Scientist: The target is a GCN5 family acetyltransferase from the Burkholderia cepacia complex: MHFRSAVVSDLASIEELLRINGLPTEGVAEHMTNFVVAEELSAVVGCGGIEYYDNFALIRSVAVAEHARGSGLGKSIVSHLLTACRAHAVQSVCLLTTTAEEYFAGLGFVRVARHEVPPSLLASSQFQGVCPGSATAMLMAL

The starting antibody Fv is: VH: EVQLVQSGAEVKKPGESLRISCKGSGYDFTKSYTSWVRQMPGKGLEWMGRIYPEESDINYSPSFQGHVTLSADKSISTAYLQWSSLKASDTAIYYCARRVGGEPTGLDSWGQGTLVTVSS VL: DIQMTQSPSSLSASVGDRVTITCRASQSINAWLNWYQQKPGKAPKLLIYAARRLESGVPSRFSGRLSGTDFTLTISSLQPEDFATYYCQQFIPGHSTFGQGTKVEIK

The two are predicted to dock like this:
């Protein structure tokens, strides 16, 4: 398993992985420089991205191919993204999830009401309707 | 200028009810958290709970759940701490304090405190 | 419920001394910790939020650090106005707990 920064040629593979996992692809191209991919035998089997707003970050588009589930790959992707956030001097990190609240809680994220989300993050398309309105916001102080 | 002004000192007997107030100004009261903190004579600080008035979202410390009631009147930017039946052990100074929502911040503005004395 | 164990309960130091106060959380709380100063007869004052971030208007001699579940407040050169009781506060959204306090007395 090899982790690396995404490049432009990864876009189609990332979007396909997200589509298969029922996740939105809007904004991926705009934020490609802040995406990480996990490769297995030259195939993208995992990804995740970051959007930065002031001293805050939104983790987005964390996905793992079905055959690679259960090996800790998702945790490794999130760990790489958090390392990047710390290097960026991010104060806190947010994400939106509909199905993985307990998974992210196990990684140290805390469920928060929408009024606990840093206001600068509300500019993200993820909060502007791209993610379902029922998605749970989760926050971690770095 | 952010200010929290609390109601004046109270002298009460056990079993009486009481409501003390905390009026906020210079900020958006309804979209801020107001916390209540108890300090018994000679003791440390105890977090009692907080209210987010916009959504009437209230959380209590387990130690105070069922013993006190938090409320707010948005039209006058005022938070309340209320007892239905005071005990002598409720003798303390009670502070209100504000936190801005949406980030891991602290209680950055405090009221002057309200001394509540409960004795027979 | 998250317990905050603060130490020492009191200390005496001279002006100019480096002072360190410690809080330990009973479980991981990441950077969800604040530090407060309280002088006799006054409301507490926020010094440090998010474990290490200095509140506006607070002198730079105050600093915060975390390592795992151990948090420290350091006063690099104690001043006469630093006589006070200091409290840590864990602050995970929805619930909070203060440490027991540390009284700093000048000899």
């Amino acid at each position: 398993m090899h982790f690396r920064s995404a490049v432009v040629s990864d876009l189609a593979s990332i979007e396909e992985l997200l589509r298969i996992n029922g996740l939105p692809t809007e904004g991926v191209a705009e934020h490609m420089t802040n995406f990480v991919v996990a490769e297995e035998l030259s195939a993208v089997v995992g990804c995740g991205g970051i959007e930065y707003y002031d001293n805050f970050a939104l983790i987005r588009s964390v996905a793992v191919a079905e055959h690679a589930r259960g090996s800790g790959l998702g945790k490794s992707i999130v760990s790489h993204l958090l390392t990047a956030c710390r290097a960026h001097a991010v104060q806190s990190v947010c994400l939106l999830t509909t199905t993985a609240e307990e998974y992210f809680a196990g990684l140290g994220f805390v469920r928060v009401a929408r009024h606990e989300v840093p206001p600068s993050l509300l500019a993200s398309s993820q909060f502007q309707g791209v993610c379902p309105g029922s998605a749970t916001a989760m926050l971690m102080a770095l | 200028e952010v200010q929290l002004v609390q109601s004046g000192a109270e002298v009460k007997k056990p079993g009486e009810s009481l409501r003390i107030s905390c009026k906020g100004s210079g900020y958006d009261f309804t979209k801020s958290y107001t916390s209540w903190v108890r300090q018994m004579p000679g003791k440390g600080l105890e977090w009692m709970g907080r209210i987010y008035p916009e959504e009437s979202d209230i959380n209590y410390s387990p130690s105070f759940q069922g013993h006190v009631t938090l409320s707010a009147d948005k039209s006058i930017s005022t938070a309340y701490l209320q007892w239905s039946s005071l005990k002598a052990s409720d003798t303390a100074i009670y502070y209100c304090a504000r936190r801005v929502g949406g980030e891991p911040t602290g209680l950055d503005s405090w009221g002057q405190g309200t001394l509540v004395t409960v004795s027979s | 419920d998250i317990q905050m164990t603060q130490s020492p309960s009191s200390l005496s130091a001279s002006v100019g001394d480096r002072v360190t106060i410690t809080c330990r959380a009973s479980q991981s709380i990441n950077a969800w910790l604040n530090w407060y100063q309280q002088k006799p007869g006054k409301a507490p004052k926020l010094l440090i939020y998010a474990a290490r971030r200095l509140e506006s208007g607070v002198p730079s001699r105050f600093s915060g650090r975390l390592s795992g579940t151990d948090f420290t407040l350091t006063i690099s050169s104690l001043q006469p106005e630093d006589f006070a009781t200091y409290y840590c506060q864990q602050f995970i959204p929805g619930h909070s707990t203060f440490g027991q306090g540390t009284k700093v007395e000048i000899k």

Where does it sit?

Colleague: VH meets a helix carrying the target's His115 and Glu116 and reaches toward Gln91, while VL covers Val110, Val112 and Leu139 through Leu142. All structures and outcomes here are computed, not measured. Numbering is sequential along each chain, and residues without VH or VL are the target's.

Scientist: Take VH E103F with VL R52K. VH Glu103 rests against Phe56, and VL Arg52 hydrogen-bonds to the Leu142 backbone. Does binding rise?

Colleague: No, it is predicted to fall sharply, with no reliable placement on the target. The shorter lysine may miss that backbone, or the phenyl ring may not fit.

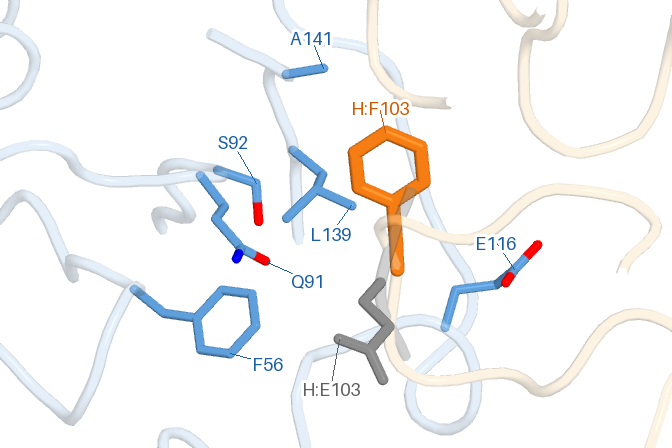
VH E103F near Phe56, Gln91 and Ser92, with the old side chain gray, the new one orange and target residues blue. The close-ups each come from a single predicted structure, whose polar contacts are dashed; the description keeps to bonds found in a majority of the models.

Scientist: VH Pro104 touches Gln91, Ser92 and Ala141, and VL Trp32 lies over Leu139, Met140 and Ala141. Which way does binding go with VH P104L plus VL W32L?

Colleague: Steeply downward in the prediction, and no dependable complex emerges. Leucine probably cannot cover what tryptophan's broad ring does, though this mutant doesn't separate the swaps.

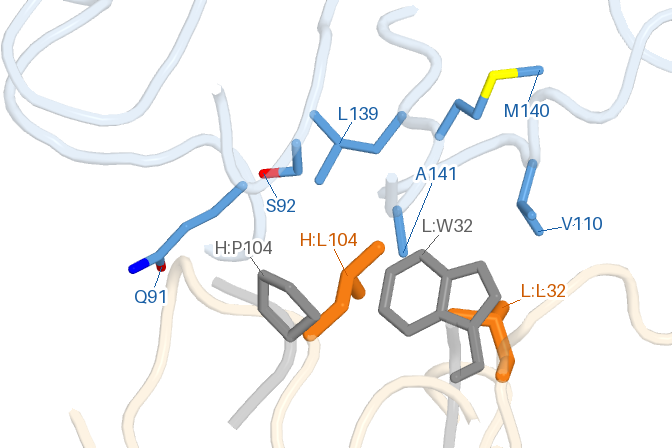
VH P104L and VL W32L with Gln91, Ser92 and Leu139 through Ala141.

Scientist: Now pair VH P104L with VH G101A, where the glycine grazes His115. Is the effect positive, negative or null?

Colleague: Positive for predicted affinity, so this becomes the running best. VH Leu104 keeps proline's partners, and VH Ala101 brushes His115 and Glu116. The VH Gly102 backbone gains a hydrogen bond to Glu116, while VH Asp57 loses one to His115. The loop may settle better, though neither swap can be credited alone. Since leucine fits here, VL W32L looks the likelier problem earlier.

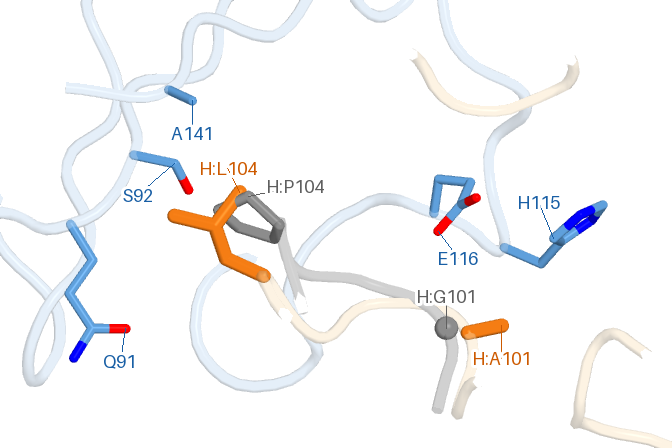
VH G101A and P104L with Gln91, Ser92, His115, Glu116 and Ala141.

Scientist: What's the verdict on VH G102H with VL N30L? That glycine bonds to Glu116, and VL Asn30 hydrogen-bonds to the Gly108 backbone.

Colleague: Unfavourable, with far weaker predicted binding and no settled pose. Histidine may crowd the helix, and leucine's side chain cannot hydrogen-bond.

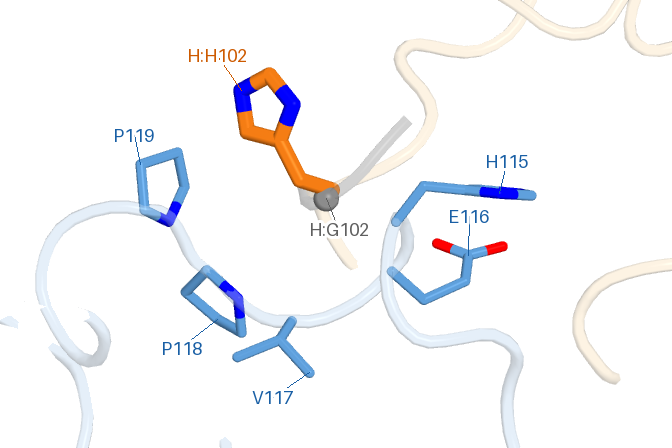
VH G102H beside His115 through Pro119.

Scientist: VL Pro93 sits against Val112 and Glu116. Does VL P93A raise binding?

Colleague: No, predicted binding drops a long way, and the pose becomes uncertain. Proline's ring likely both supplies packing and holds the loop in shape.

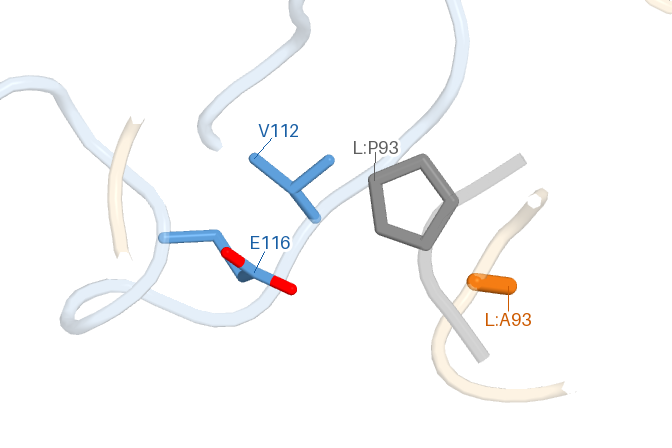
VL P93A with Val112 and Glu116.

Scientist: VH Tyr33 packs against and hydrogen-bonds to both His115 and Glu116. In which direction does VH Y33V move things, alongside VH G102Y at the glycine bonded to Glu116?

Colleague: Far downward for modelled binding, with no trustworthy arrangement. Valine lacks tyrosine's reach and hydroxyl, and a ring replacing glycine may clash. Either could suffice.

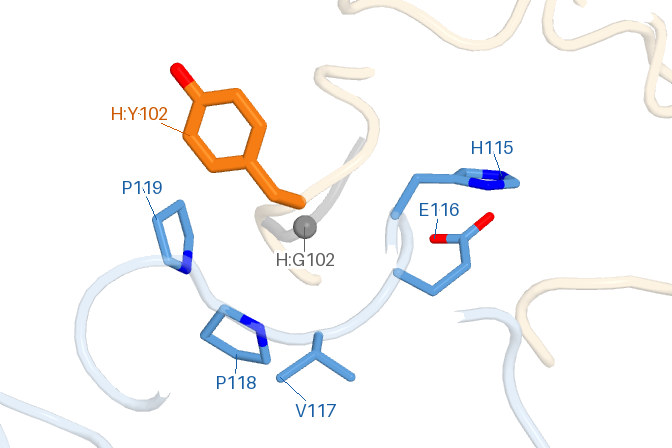
VH G102Y beside His115 through Pro119.

Scientist: VH Ser56 has no lasting target contact. Is VH S56N positive, negative or null?

Colleague: Null, as predicted affinity hardly moves. Asparagine finds no steady partner either, which probably explains it. The running best keeps serine.

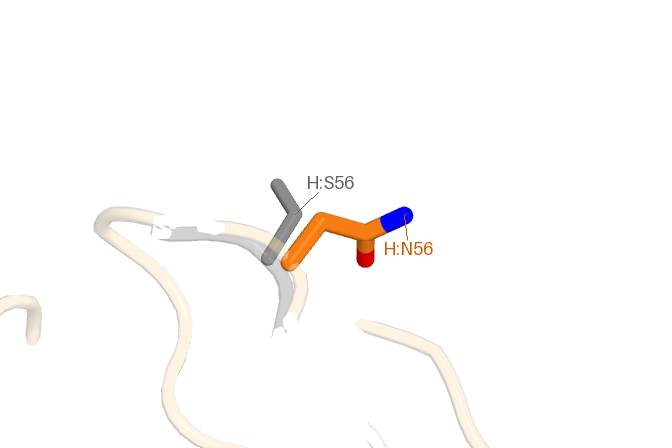
VH S56N, with no target residue close enough to draw.

Scientist: And the verdict on VL N30I alone, at the asparagine bonded to Gly108?

Colleague: Unfavourable: expected binding is much weaker, and no convincing complex forms. Together with the leucine mutant, this suggests the target's backbone needs a polar partner here.

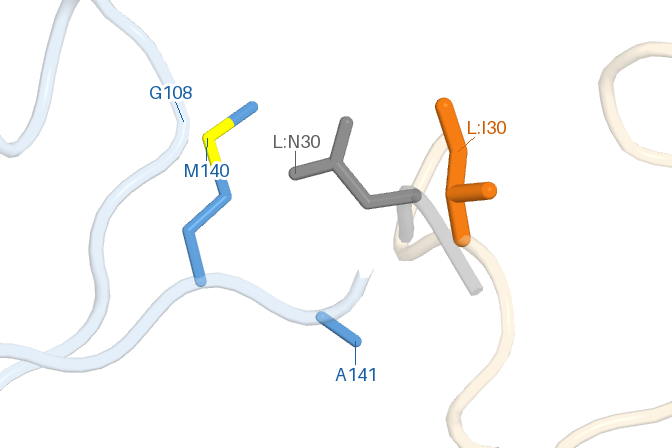
VL N30I with Gly108, Met140 and Ala141.

Scientist: Next are VH Y33H and VH E55N. The tyrosine holds His115 and Glu116, and the glutamate touches and hydrogen-bonds to His115. Does binding rise?

Colleague: No, the prediction has it falling. VH His33 keeps its contact and bond with Glu116 but loses His115, which VH Asn55 only skims. Both shorter side chains seem to fall short of that histidine.

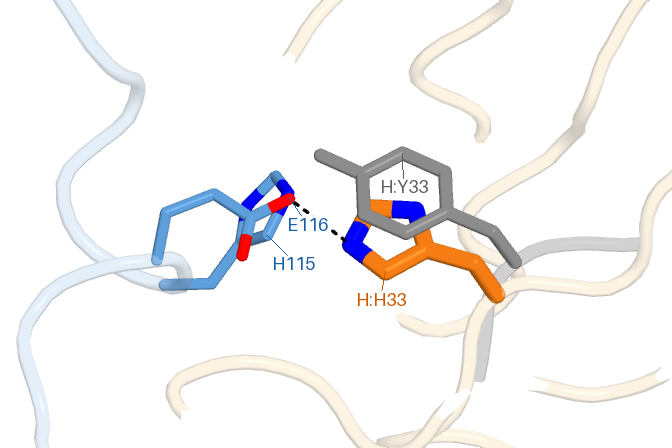
VH Y33H with His115 and Glu116.

Scientist: VL Ile92 leans on Val110. Which direction for VL I92V?

Colleague: No real change in computed binding. Valine still reaches Val110, so the extra carbon seems dispensable. The running best retains isoleucine.

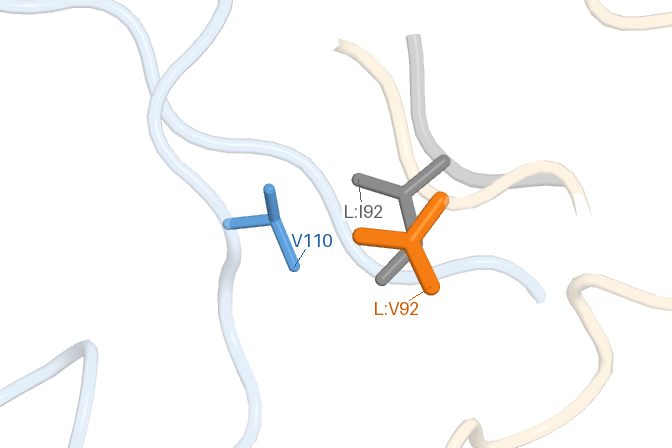
VL I92V with Val110.

Scientist: VH Ala101 lightly touches His115 and Glu116. Is VH A101I positive, negative or null?

Colleague: Strongly negative for predicted affinity, leaving the placement unresolved. A space that takes glycine or alanine is probably too tight for a branched side chain.

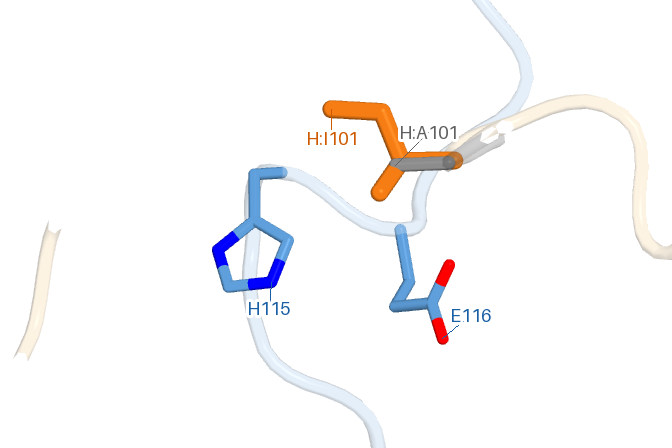
VH A101I with His115 and Glu116.

Scientist: What's the verdict on VH R99K with VL W32F? The arginine forms a salt bridge with Glu116, and the tryptophan covers Leu139 through Ala141.

Colleague: Unfavourable, with weaker modelled binding. VH Lys99 keeps the bridge. VL Phe32 touches Val110, Leu139 and Ala141 but loses Met140, and VH Glu55 stops packing against His115. The smaller ring may be responsible, though it isn't isolated.

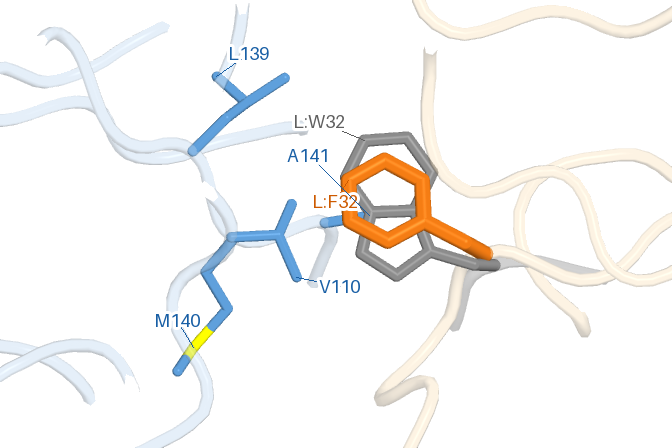
VL W32F with Val110 and Leu139 through Ala141.

Scientist: Consider VH Y33R with VL R52K, replacing the tyrosine on His115 and Glu116 and the arginine bonded to Leu142. Does binding rise?

Colleague: No, it is predicted to fall heavily, without a credible pose. Flexible arginine may be a poor substitute for the ring, but the lysine also appears in an earlier losing mutant, so the cause stays open.

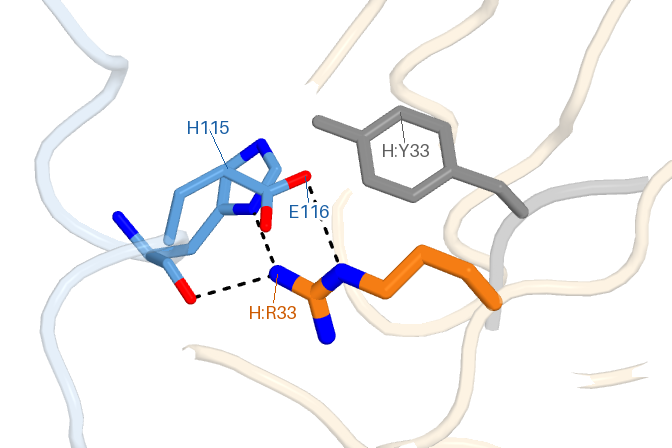
VH Y33R with His115 and Glu116.

Scientist: VH Tyr52 packs against His115, while VH Glu103 has no steady contact in the running best. Which direction for VH Y52F with VH E103Q?

Colleague: Upward: predicted binding improves, and both swaps join the running best. VH Phe52 stays on His115, and VH Ala101 now packs there too. The backbones of VH Gln103 and VH Leu104 hydrogen-bond to Gln91, and that leucine trades packing on Gln91 for Phe56. VH Tyr33 loses its bond to Glu116, and VH Glu55 its packing on His115. Removing a charge may let the loop reseat, but the credit can't be divided.

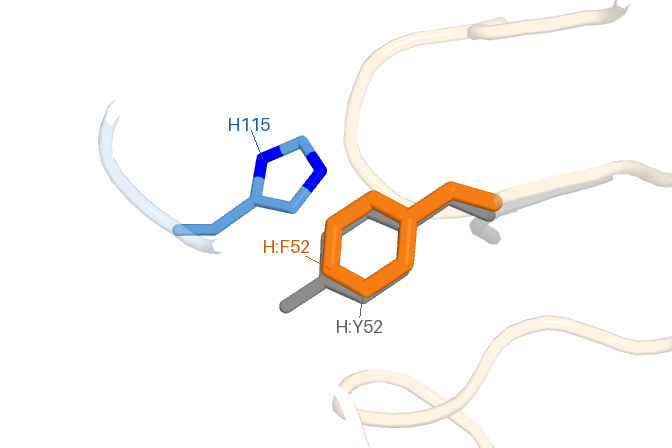
VH Y52F with His115.

Scientist: What about VH A101T with VL R52F, changing the alanine against His115 and the arginine bonded to Leu142? Positive, negative or null?

Colleague: Negative by a wide margin in the prediction, and the pose is unreliable. Threonine branches like isoleucine and may crowd the helix, while phenylalanine cannot make arginine's hydrogen bond.

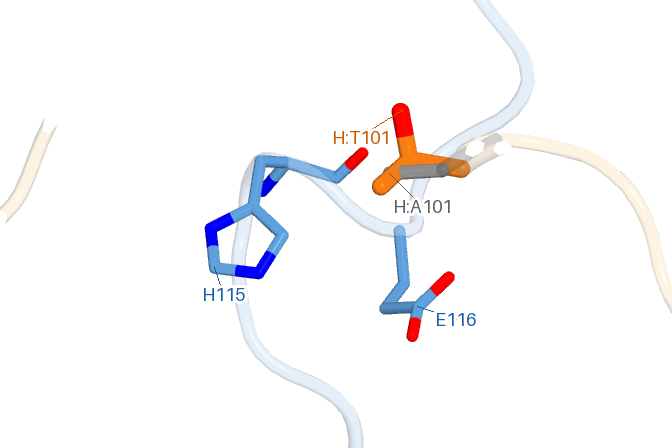
VH A101T with His115 and Glu116.

Scientist: What's the verdict on VH R99Y, at the arginine salt-bridged to Glu116?

Colleague: Favourable: predicted binding improves, making this the running best. VH Tyr99 has no steady target contact, but VH Arg50 takes over the bridge. VL Ala50 gains contact with Gln91, and VH Gly102 loses its bond to Glu116. The benefit seems indirect, perhaps from rearranged neighbours.

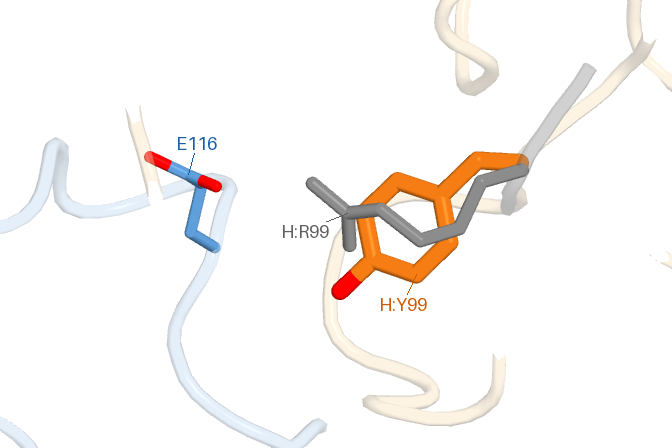
VH R99Y with Glu116.

Scientist: Which design is best overall?

Colleague: That one, carrying VH Y52F, R99Y, G101A, E103Q and P104L with VL unchanged. Its modelled interface is confident, and its predicted binding is far better than at the start: VH: EVQLVQSGAEVKKPGESLRISCKGSGYDFTKSYTSWVRQMPGKGLEWMGRIFPEESDINYSPSFQGHVTLSADKSISTAYLQWSSLKASDTAIYYCARYVAGQLTGLDSWGQGTLVTVSS VL: DIQMTQSPSSLSASVGDRVTITCRASQSINAWLNWYQQKPGKAPKLLIYAARRLESGVPSRFSGRLSGTDFTLTISSLQPEDFATYYCQQFIPGHSTFGQGTKVEIK

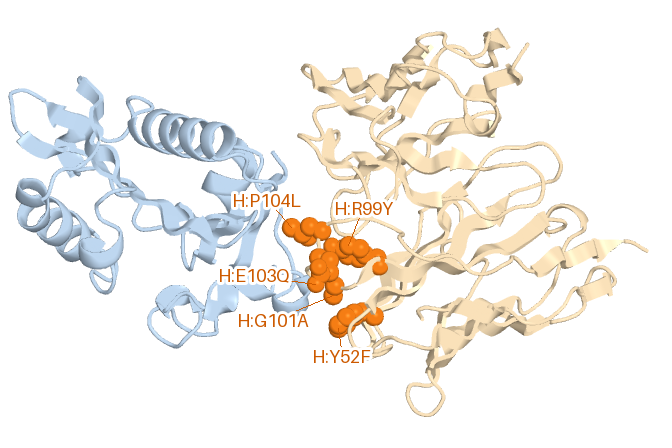
The whole final complex, target pale blue and binder pale orange, with changed side chains as orange spheres.

Scientist: So what does this target want?

Colleague: The predictions favour surrounding His115 with aromatic rings at VH 33 and 52, hydrogen bonds from VH Tyr33 and VH Glu55, and a small alanine at VH 101. Glu116 wants a positive partner, which VH Arg50 can supply. VH Leu104 suits the patch of Phe56, Pro118 and Leu139, with its backbone bonded to Gln91.

Across VL, they favour the broad VL Trp32 over Leu139 through Ala141, a branched hydrophobic residue at VL 92 against Val110, and VL Pro93 against Val112. The backbone at Gly108 and Leu142 is met by polar VL Asn30 and VL Arg52. Avoid branching at VH 101, a hydrophobic residue at VL 30 and losing the VL 93 proline. Bulk at VH 102 and replacements for VH Tyr33, VL Trp32 or VL Arg52 also look risky, though that evidence comes only from paired swaps.